Editing a minibinder against peptide deformylase

The target is bacterial peptide deformylase: MAILKIAQMGNPVLRRKADPVPVKSIKSPMVQRFIDDLVETMREYHGVGLAAPQVHESLQVLVIEAQENPRYPQVPNIPLTVLINPTVELVSQDMEQDWEGCLSIPDIRGKVPRHREVRVRAYDREGKPLDFSAKDFFARVIQHESDHLQGILFLDRMPRLDTLTYLAEYQRYWVKE

The starting minibinder is: DPDDEPLSPEEQEQLFRLLEKTLEKMKFQGIDPNEPLFREVRQLIEEMKEQGYTPDLMRRGRKAFRRGRAVTAQF

Predicted starting complex, target first:
């Protein structure tokens, strides 16, 4: 398994619409090895999600994993999730603003409105169809990662840029004790 | 208060490991070791190693974990 290089904002690959993976190719050794490398890269960089364009591959593949403790209900437990060729439908008009960061935009945070519930259709890494609803933090991460597959960065979703913040300032002034 | 609820021994150990992971994330992101939250997380880990999982340390640890998660989250 390999740790892949992260593409940084300004790299054209992050602005390209990603290509679908042919369904018959999902279980191929090459696609499976890429998925493994993508997961290991997300884990090495301590991300909660990572999309293939962020590692210079213009493919519709994203991975999500977040650890949570049930005693801390604001920390969702999202087991490793691999979504291939995802379609994200906006179920709720209900939107919530919350802070996001991106591995491709280091040191920057911003408040981003996201839909609180989405419906997801995709394939898993075994090539089996998925159809499920996601809420709250899981919905937020799915929207963030699926935007990468459309060449969209979280900055594009901010209606105003007045919360665009360096990490040090975010930590000092925006994270409550 | 959720922060006052007793944790099982397994949950206490999990909180300790989550704090260790939080410190690792802060280091990886280049957060200044002199920042108050960085110092607090490091100190809690040291105190837990020395004193075990006292109720005060568990309360402080849960609060520090939530703040550290907010600071270090990356999508």
């Amino acid at each position: 398994m390999a740790i892949l290089k992260i593409a940084q904002m300004g790299n054209p690959v992050l602005r390209r619409k990603a290509d679908p993976v042919p369904v018959k190719s999902i279980k191929s050794p090459m696609v499976q090895r890429f998925i493994d490398d993508l997961v290991e890269t997300m884990r090495e960089y301590h991300g909660v999600g990572l999309a293939a364009p962020q590692v210079h591959e213009s493919l519709q593949v994203l991975v999500i994993e977040a650890q949570e403790n049930p005693r801390y209900p604001q920390v969702p437990n999202i087991p490793l999730t691999v979504l291939i060729n995802p379609t994200v439908e906006l179920v709720s008009q209900d939107m919530e603003q919350d802070w996001e960061g991106c591995l491709s935009i280091p040191d920057i945070r911003g408040k981003v409105p996201r839909h609180r519930e989405v419906r997801v259709r995709a394939y898993d890494r075994e090539g089996k169809p998925l159809d499920f609803s996601a809420k709250d933090f899981f919905a937020r991460v799915i929207q963030h990662e699926s935007d990468h597959l459309q060449g969209i960065l979280f900055l594009d979703r901010m209606p105003r840029l007045d919360t665009l913040t360096y990490l040090a300032e975010y930590q000092r002034y925006w994270v409550k004790e | 208060d959720p922060d006052d609820e007793p944790l099982s021994p397994e949950e206490q150990e999990q909180l300790f490991r989550l704090l260790e992971k939080t410190l690792e994330k802060m280091k990886f992101q280049g957060i200044d070791p002199n920042e108050p939250l960085f110092r607090e997380v490091r100190q809690l880990i040291e105190e837990m190693k020395e004193q075990g999982y006292t109720p005060d340390l568990m309360r402080r640890g849960r609060k520090a974990f939530r703040r550290g998660r907010a600071v270090t989250a990356q999508f």

All structures and outcomes here are computed rather than measured, with each effect drawn from a comparison of predicted interfaces.

1. Q: The starting design is the first baseline, the best design so far. Its loop residue Glu35 rests against and hydrogen-bonds to the target's Gln171, and forms a salt bridge with neighbouring Arg172. How would binding shift if the binder took on Glu35 to Asp? A: It is predicted to weaken, so the baseline stays. The variant has no reliable bound pose from which to read contacts. Asp keeps the negative charge but is one carbon shorter, so it may struggle to reach this target helix.

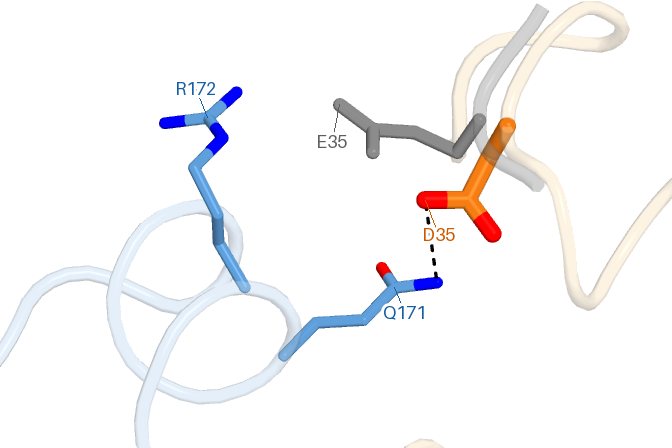
Glu35 to Asp near Gln171 and Arg172, with the old side chain gray, the new one orange and target residues blue. Throughout, dashed lines are the polar contacts of just the one model drawn; a bond that most other predictions lack is treated as absent in the text.

2. Q: Leu7, in the binder's opening loop, only grazes the target's Arg71 and Tyr72. How would Leu7 to Thr change engagement with the target? A: Predicted engagement is about the same, and the edit is set aside. Thr7 makes no lasting contact, and the hydrogen bond from binder Glu35 to target Gln171 also disappears. Neither interaction seems to contribute much.

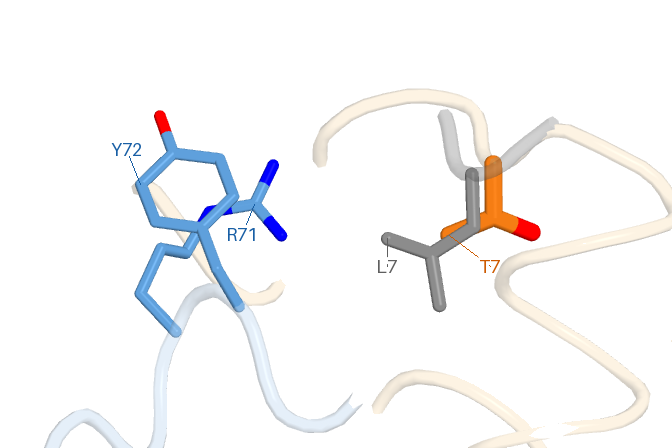
Leu7 to Thr beside the target's Arg71 and Tyr72.

3. Q: Leu15, on the binder's first helix, lies against the target's Tyr72. Could Leu15 to Gln weaken the interaction? A: Unlikely; it is expected to stay similar, and the baseline holds. The polar Gln15 finds no consistent partner, which suggests that this hydrophobic contact is dispensable.

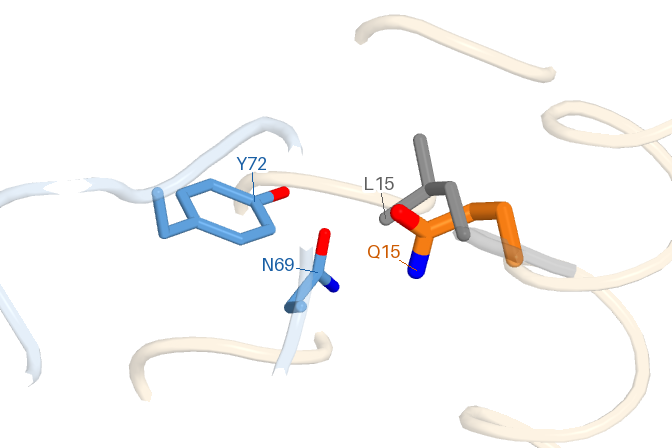
Leu15 to Gln with the target's Asn69 and Tyr72.

4. Q: Arg69, on the binder's third helix, hydrogen-bonds to the backbone of the target's Gln74 and leans on its Val75. Would ordering Arg69 to Trp give me a better binder than I have now? A: Yes, a better predicted binder, which becomes the baseline. Trp69 gives up the hydrogen bond but lies against the target's Glu68, Val75, Pro76 and Phe137. This patch is largely nonpolar, so a broad, rigid ring probably covers it better than a flexible, charged chain.

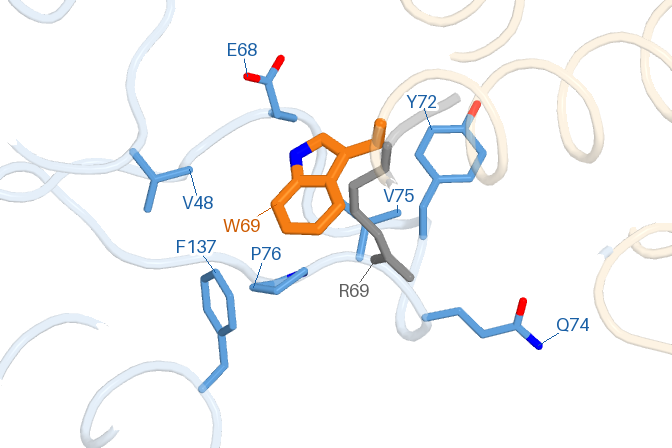
Arg69 to Trp among the target's Glu68, Val75, Pro76 and Phe137.

5. Q: The binder's Ala70, on the third helix, makes a backbone hydrogen bond to the target's Tyr170. Ala73, in the binder's tail, just brushes the target's Gly101 and Arg109. Is binding preserved with Ala70 to Gln plus Ala73 to Val? A: In the prediction it is preserved and improved, and both edits join the baseline. Gln70 keeps the Tyr170 bond, rests on the target's Val175 and Lys176, and hydrogen-bonds to the Lys176 backbone. Val73 meets the target's Val48, while binder Phe75 now also presses against target Gly101. Both larger side chains plausibly fill space that Ala leaves empty, though their contributions cannot be separated.

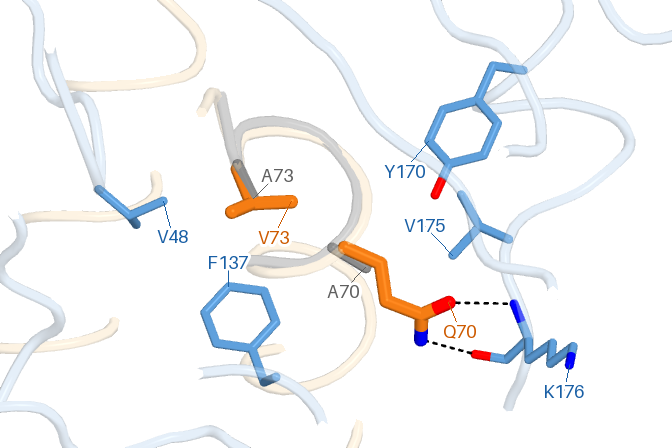
Ala70 to Gln and Ala73 to Val with the target's Val48, Tyr170, Val175 and Lys176.

6. Q: In this baseline, binder Leu7 sits against target Arg71, and Phe65, on the binder's third helix, against target Val75. With Leu7 to Gln and Phe65 to Gln, does the variant bind more tightly than the baseline? A: No, it is predicted to bind about as tightly, so neither edit is kept. Neither Gln holds a contact. The target's Arg71 loses its hydrogen bond to the backbone of binder Pro6, but is also no longer close to the like charge of binder Arg62. Binder Trp69 slips off target Pro76. These contacts may be minor, or the eased repulsion may offset their loss.

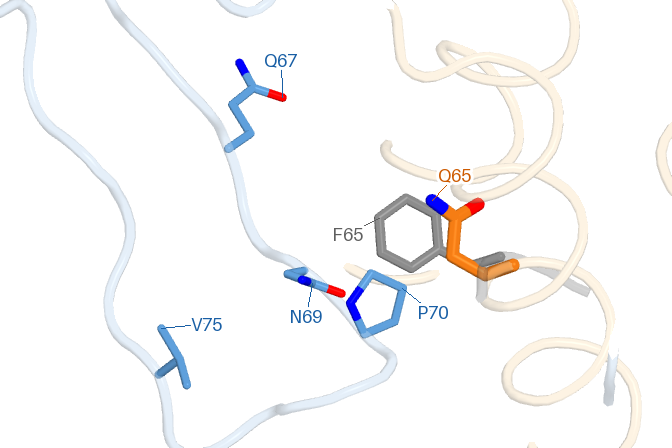
Phe65 to Gln near the target's Gln67, Asn69, Pro70 and Val75.

7. Q: Thr72, at the end of the binder's third helix, skims the target's Arg109. The binder's Gln74, in the tail, pairs backbones with target Val48 and touches target Leu103. How would binding shift with Thr72 to Tyr and Gln74 to Phe? A: It is predicted to weaken greatly, and both edits are dropped. Tyr72 only grazes the target's His46. Phe74 keeps the backbone pairing and lies against the target's Gly101, Cys102, Leu103, Pro106 and Arg109. Elsewhere, binder Glu24 leaves target His46, binder Val71 leaves target Val175, and binder Gln29 trades its hydrogen bond to target Arg109 for contact with Leu167. The added bulk may push the binder out of position, but neither ring can be blamed individually.

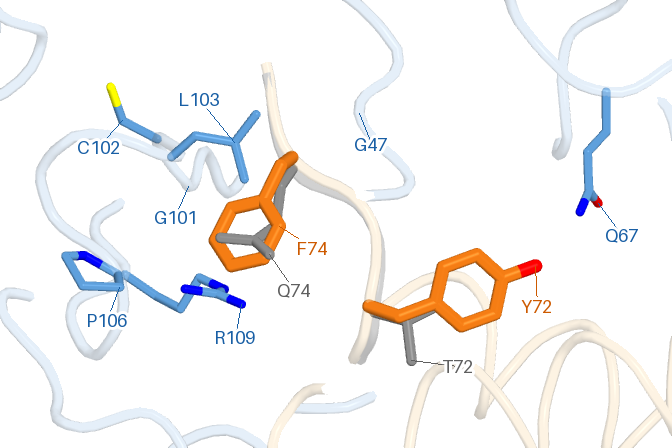
Gln74 to Phe and Thr72 to Tyr with the target's Gly101, Cys102, Leu103, Pro106 and Arg109.

8. Q: The binder's Glu35 touches target Gln171 and forms a salt bridge with Arg172, while its Val73 rests on target Val48. How would Glu35 to Asp plus Val73 to Ile change engagement? A: The pair weakens predicted engagement and is not kept. Asp35 loses the salt bridge and hardly reaches Gln171. Ile73 touches the target's Phe137 as well as Val48, and binder Gln74 gains a hydrogen bond to target Arg109. Since Asp35 alone is unfavorable in step 1, it is the likelier cause, and the effect of Ile73 remains unknown.

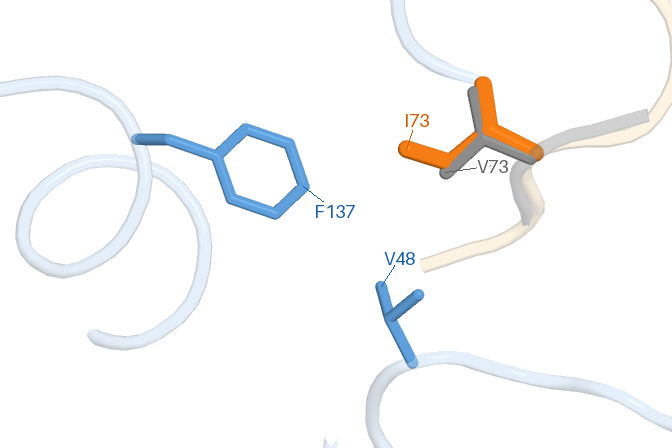
Val73 to Ile beside the target's Val48 and Phe137.

9. Q: Glu5, in the binder's opening loop, forms a salt bridge with target Arg71, and binder Phe65 lies on target Val75. Could Glu5 to Asp with Phe65 to Leu weaken the interaction? A: Unlikely; the modelled interaction stays similar, and the baseline is unchanged. Asp5 has no stable contact, and Leu65 merely brushes the target's Asn69. This salt bridge seems expendable, perhaps because it comes from a mobile end of the chain and binder Glu11 can also pair with Arg71.

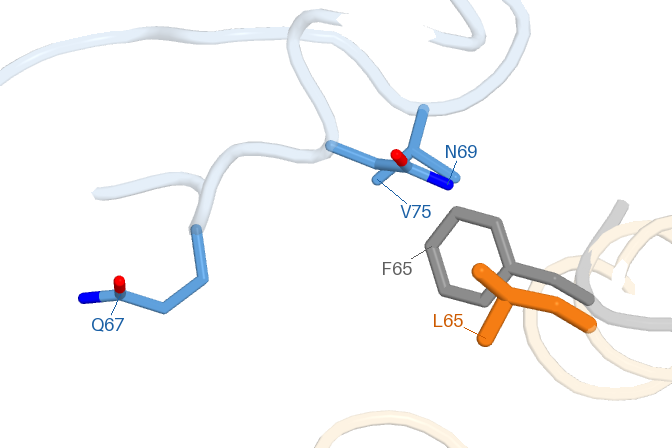
Phe65 to Leu near the target's Gln67, Asn69 and Val75.

10. Q: Pro2, at the start of the binder, has no regular contact with the target, while binder Phe65 touches target Val75. Would ordering Pro2 to Gln with Phe65 to Asn give me a better binder? A: No, a far worse one by prediction, and the baseline stands. No dependable bound pose emerges. Losing the ring is an unlikely explanation by itself, since the variants with Gln65 and Leu65 hold up. Asn is a poor helix former and may unsettle the third helix, though a role for Gln2 cannot be excluded.

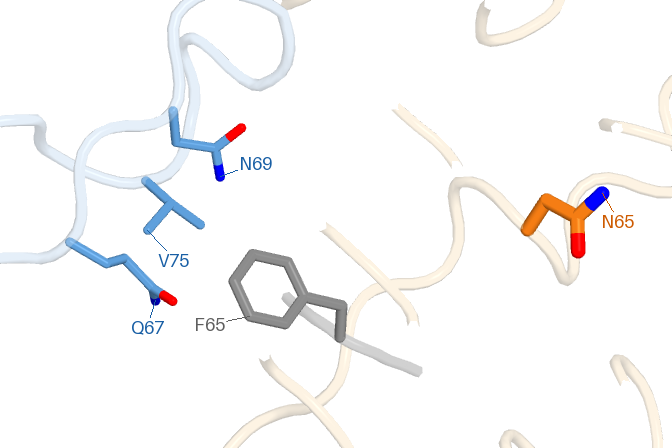
Phe65 to Asn, laid onto the earlier design's pose, near the target's Gln67, Asn69 and Val75.

11. Q: Binder Leu7 contacts target Arg71, and Leu18, on the binder's first helix, contacts target Tyr72. Is binding preserved with Leu7 to Ile and Leu18 to Ile? A: Yes, predicted binding is essentially preserved, and the baseline remains. Ile7 still rests on Arg71, while Ile18 leaves Tyr72 and lightly touches the target's Gln67, Glu68 and Asn69. This region appears tolerant of changes in hydrophobic shape.

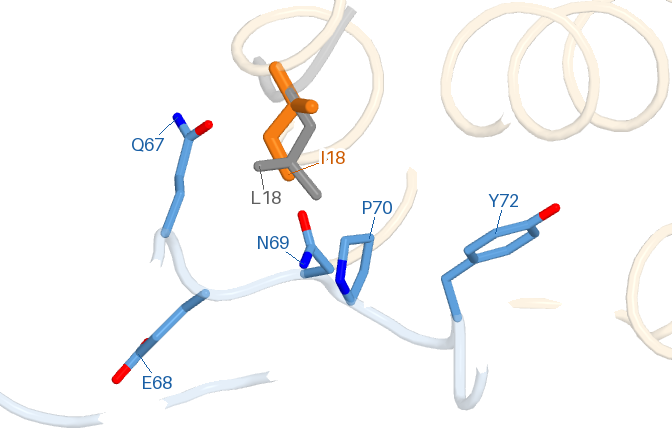
Leu18 to Ile with the target's Gln67, Glu68, Asn69 and Tyr72.

12. Q: Arg66, on the binder's third helix, lies against the target's Gln74. Does the Arg66 to His variant bind more tightly than the baseline? A: No, it is expected to bind about as tightly, and is not carried forward. His66 keeps the same contact, so neither the length nor the full positive charge of Arg seems necessary here.

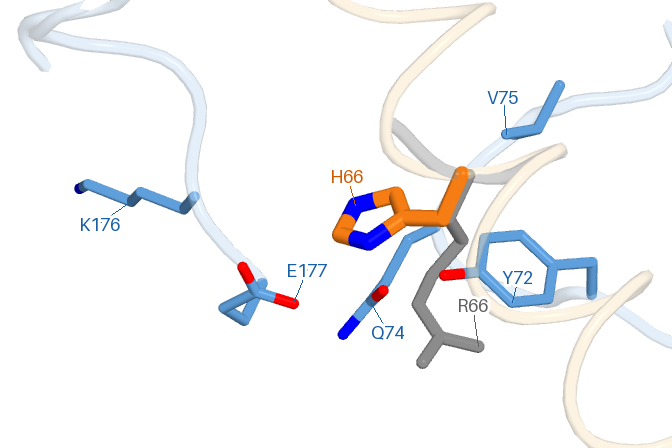
Arg66 to His near the target's Tyr72, Gln74 and Val75.

13. Q: The binder's Pro2 has no settled partner, and Gln14, on its first helix, grazes the target's Asn69. How would binding shift with Pro2 to Ile and Gln14 to Asn? A: The predicted binding hardly shifts, so the baseline stays. Ile2 reaches the target's Tyr72, and Asn14 skims its Asn69 and Pro70. Binder Arg66 leaves target Gln74, and binder Arg62 is no longer near target Arg71. These small exchanges may simply cancel out.

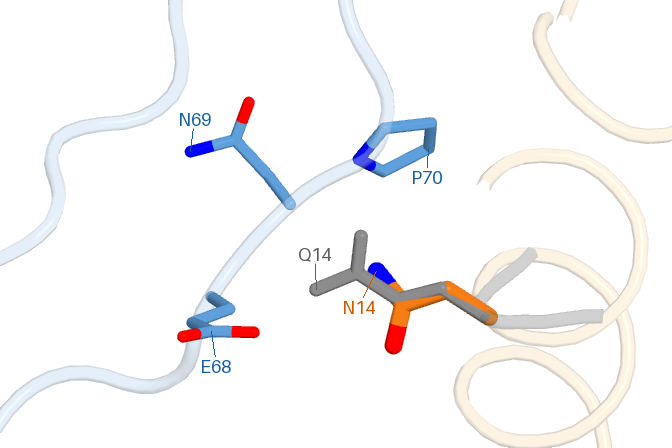
Gln14 to Asn beside the target's Glu68, Asn69 and Pro70.

14. Q: On the binder's first helix, Gln14 brushes target Asn69 and Gln29 hydrogen-bonds to target Arg109. How would Gln14 to Arg plus Gln29 to Leu change engagement? A: They strengthen predicted engagement, and both enter the baseline. Arg14 settles against Asn69, and Leu29 against the target's Leu167. The backbone of binder Val73 gains a hydrogen bond to Arg109, while that of binder Gln70 loses its bond to target Tyr170. The longer reach of Arg and the hydrophobic pairing of leucines could each help, but neither edit is tested alone.

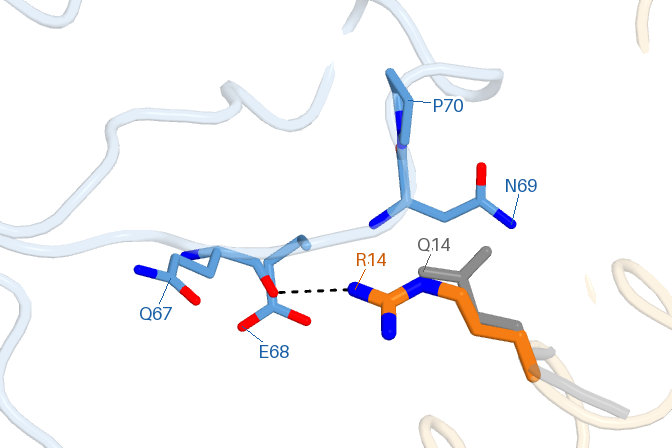
Gln14 to Arg near the target's Gln67, Glu68, Asn69 and Pro70.

15. Q: The binder's Val73 rests on target Val48 and hydrogen-bonds through its backbone to target Arg109. Could Val73 to Tyr weaken the interaction? A: Yes, it is predicted to, and Val stays. Tyr73 keeps the Arg109 bond, hydrogen-bonds to the backbone of the target's Trp99 and touches its Phe137, but leaves Val48. Binder Gln70 regains its bond to target Tyr170, while binder Phe75 loses its packing against target Gly101. The large ring probably disturbs the fit of the tail, which a compact side chain suits better.

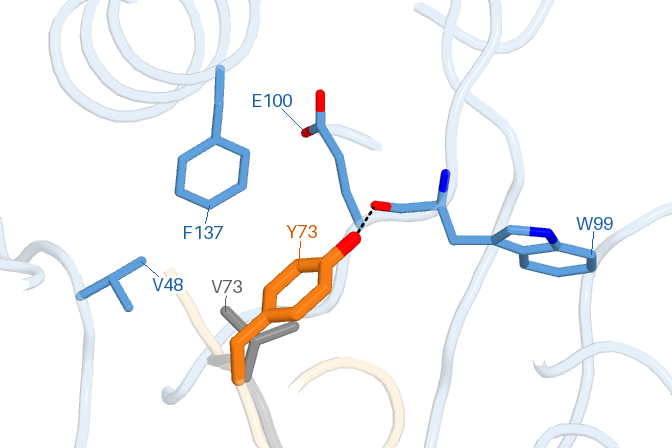
Val73 to Tyr among the target's Val48, Trp99, Glu100 and Phe137.

The best design comes from step 14 and is predicted to bind far better than the start, with a confidently modelled interface. It carries Gln14 to Arg, Gln29 to Leu, Arg69 to Trp, Ala70 to Gln and Ala73 to Val.

Its sequence is: DPDDEPLSPEEQERLFRLLEKTLEKMKFLGIDPNEPLFREVRQLIEEMKEQGYTPDLMRRGRKAFRRGWQVTVQF

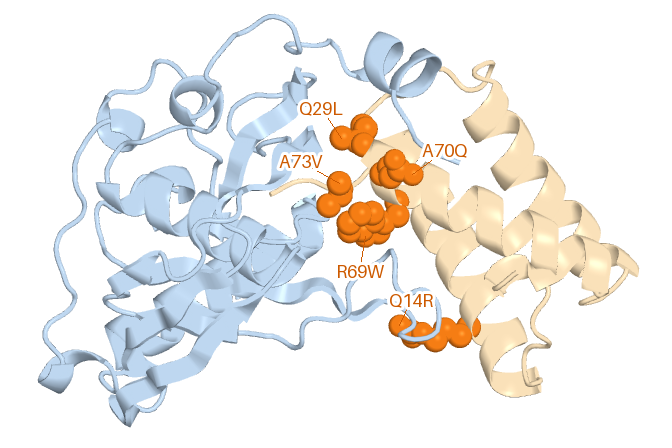
The whole final complex, with the target pale blue, the binder pale orange and side chains that differ from the start as orange spheres.

What does this target want from a binder? The predictions favor an interface built on the binder's third helix and tail. Binder Phe75, never edited, nestles among the target's Val48, Glu100, Gly101, Phe137, Arg140, Val141 and His144, and the tail's backbone hydrogen-bonds to the target's Val48, Gly101, Leu103 and Arg109. The clearest single gain is a large aromatic at binder position 69, covering the target's Val75, Pro76 and Phe137. Gln70 with a compact, hydrophobic Val73 is favored as a pair, as is Arg14 with a nonpolar Leu29. Binder position 35 prefers Glu, which is long enough to reach target Arg172.

The predictions disfavor Asp at binder position 35, Tyr at 73, Tyr72 combined with Phe74, and Gln2 combined with Asn65. Binder positions 5, 7, 15, 18 and 66 tolerate the edits tried but show no gain. Above all, the predictions favor side chains that fill nearby space while leaving the tail seated, since extra contacts do not by themselves make a better design.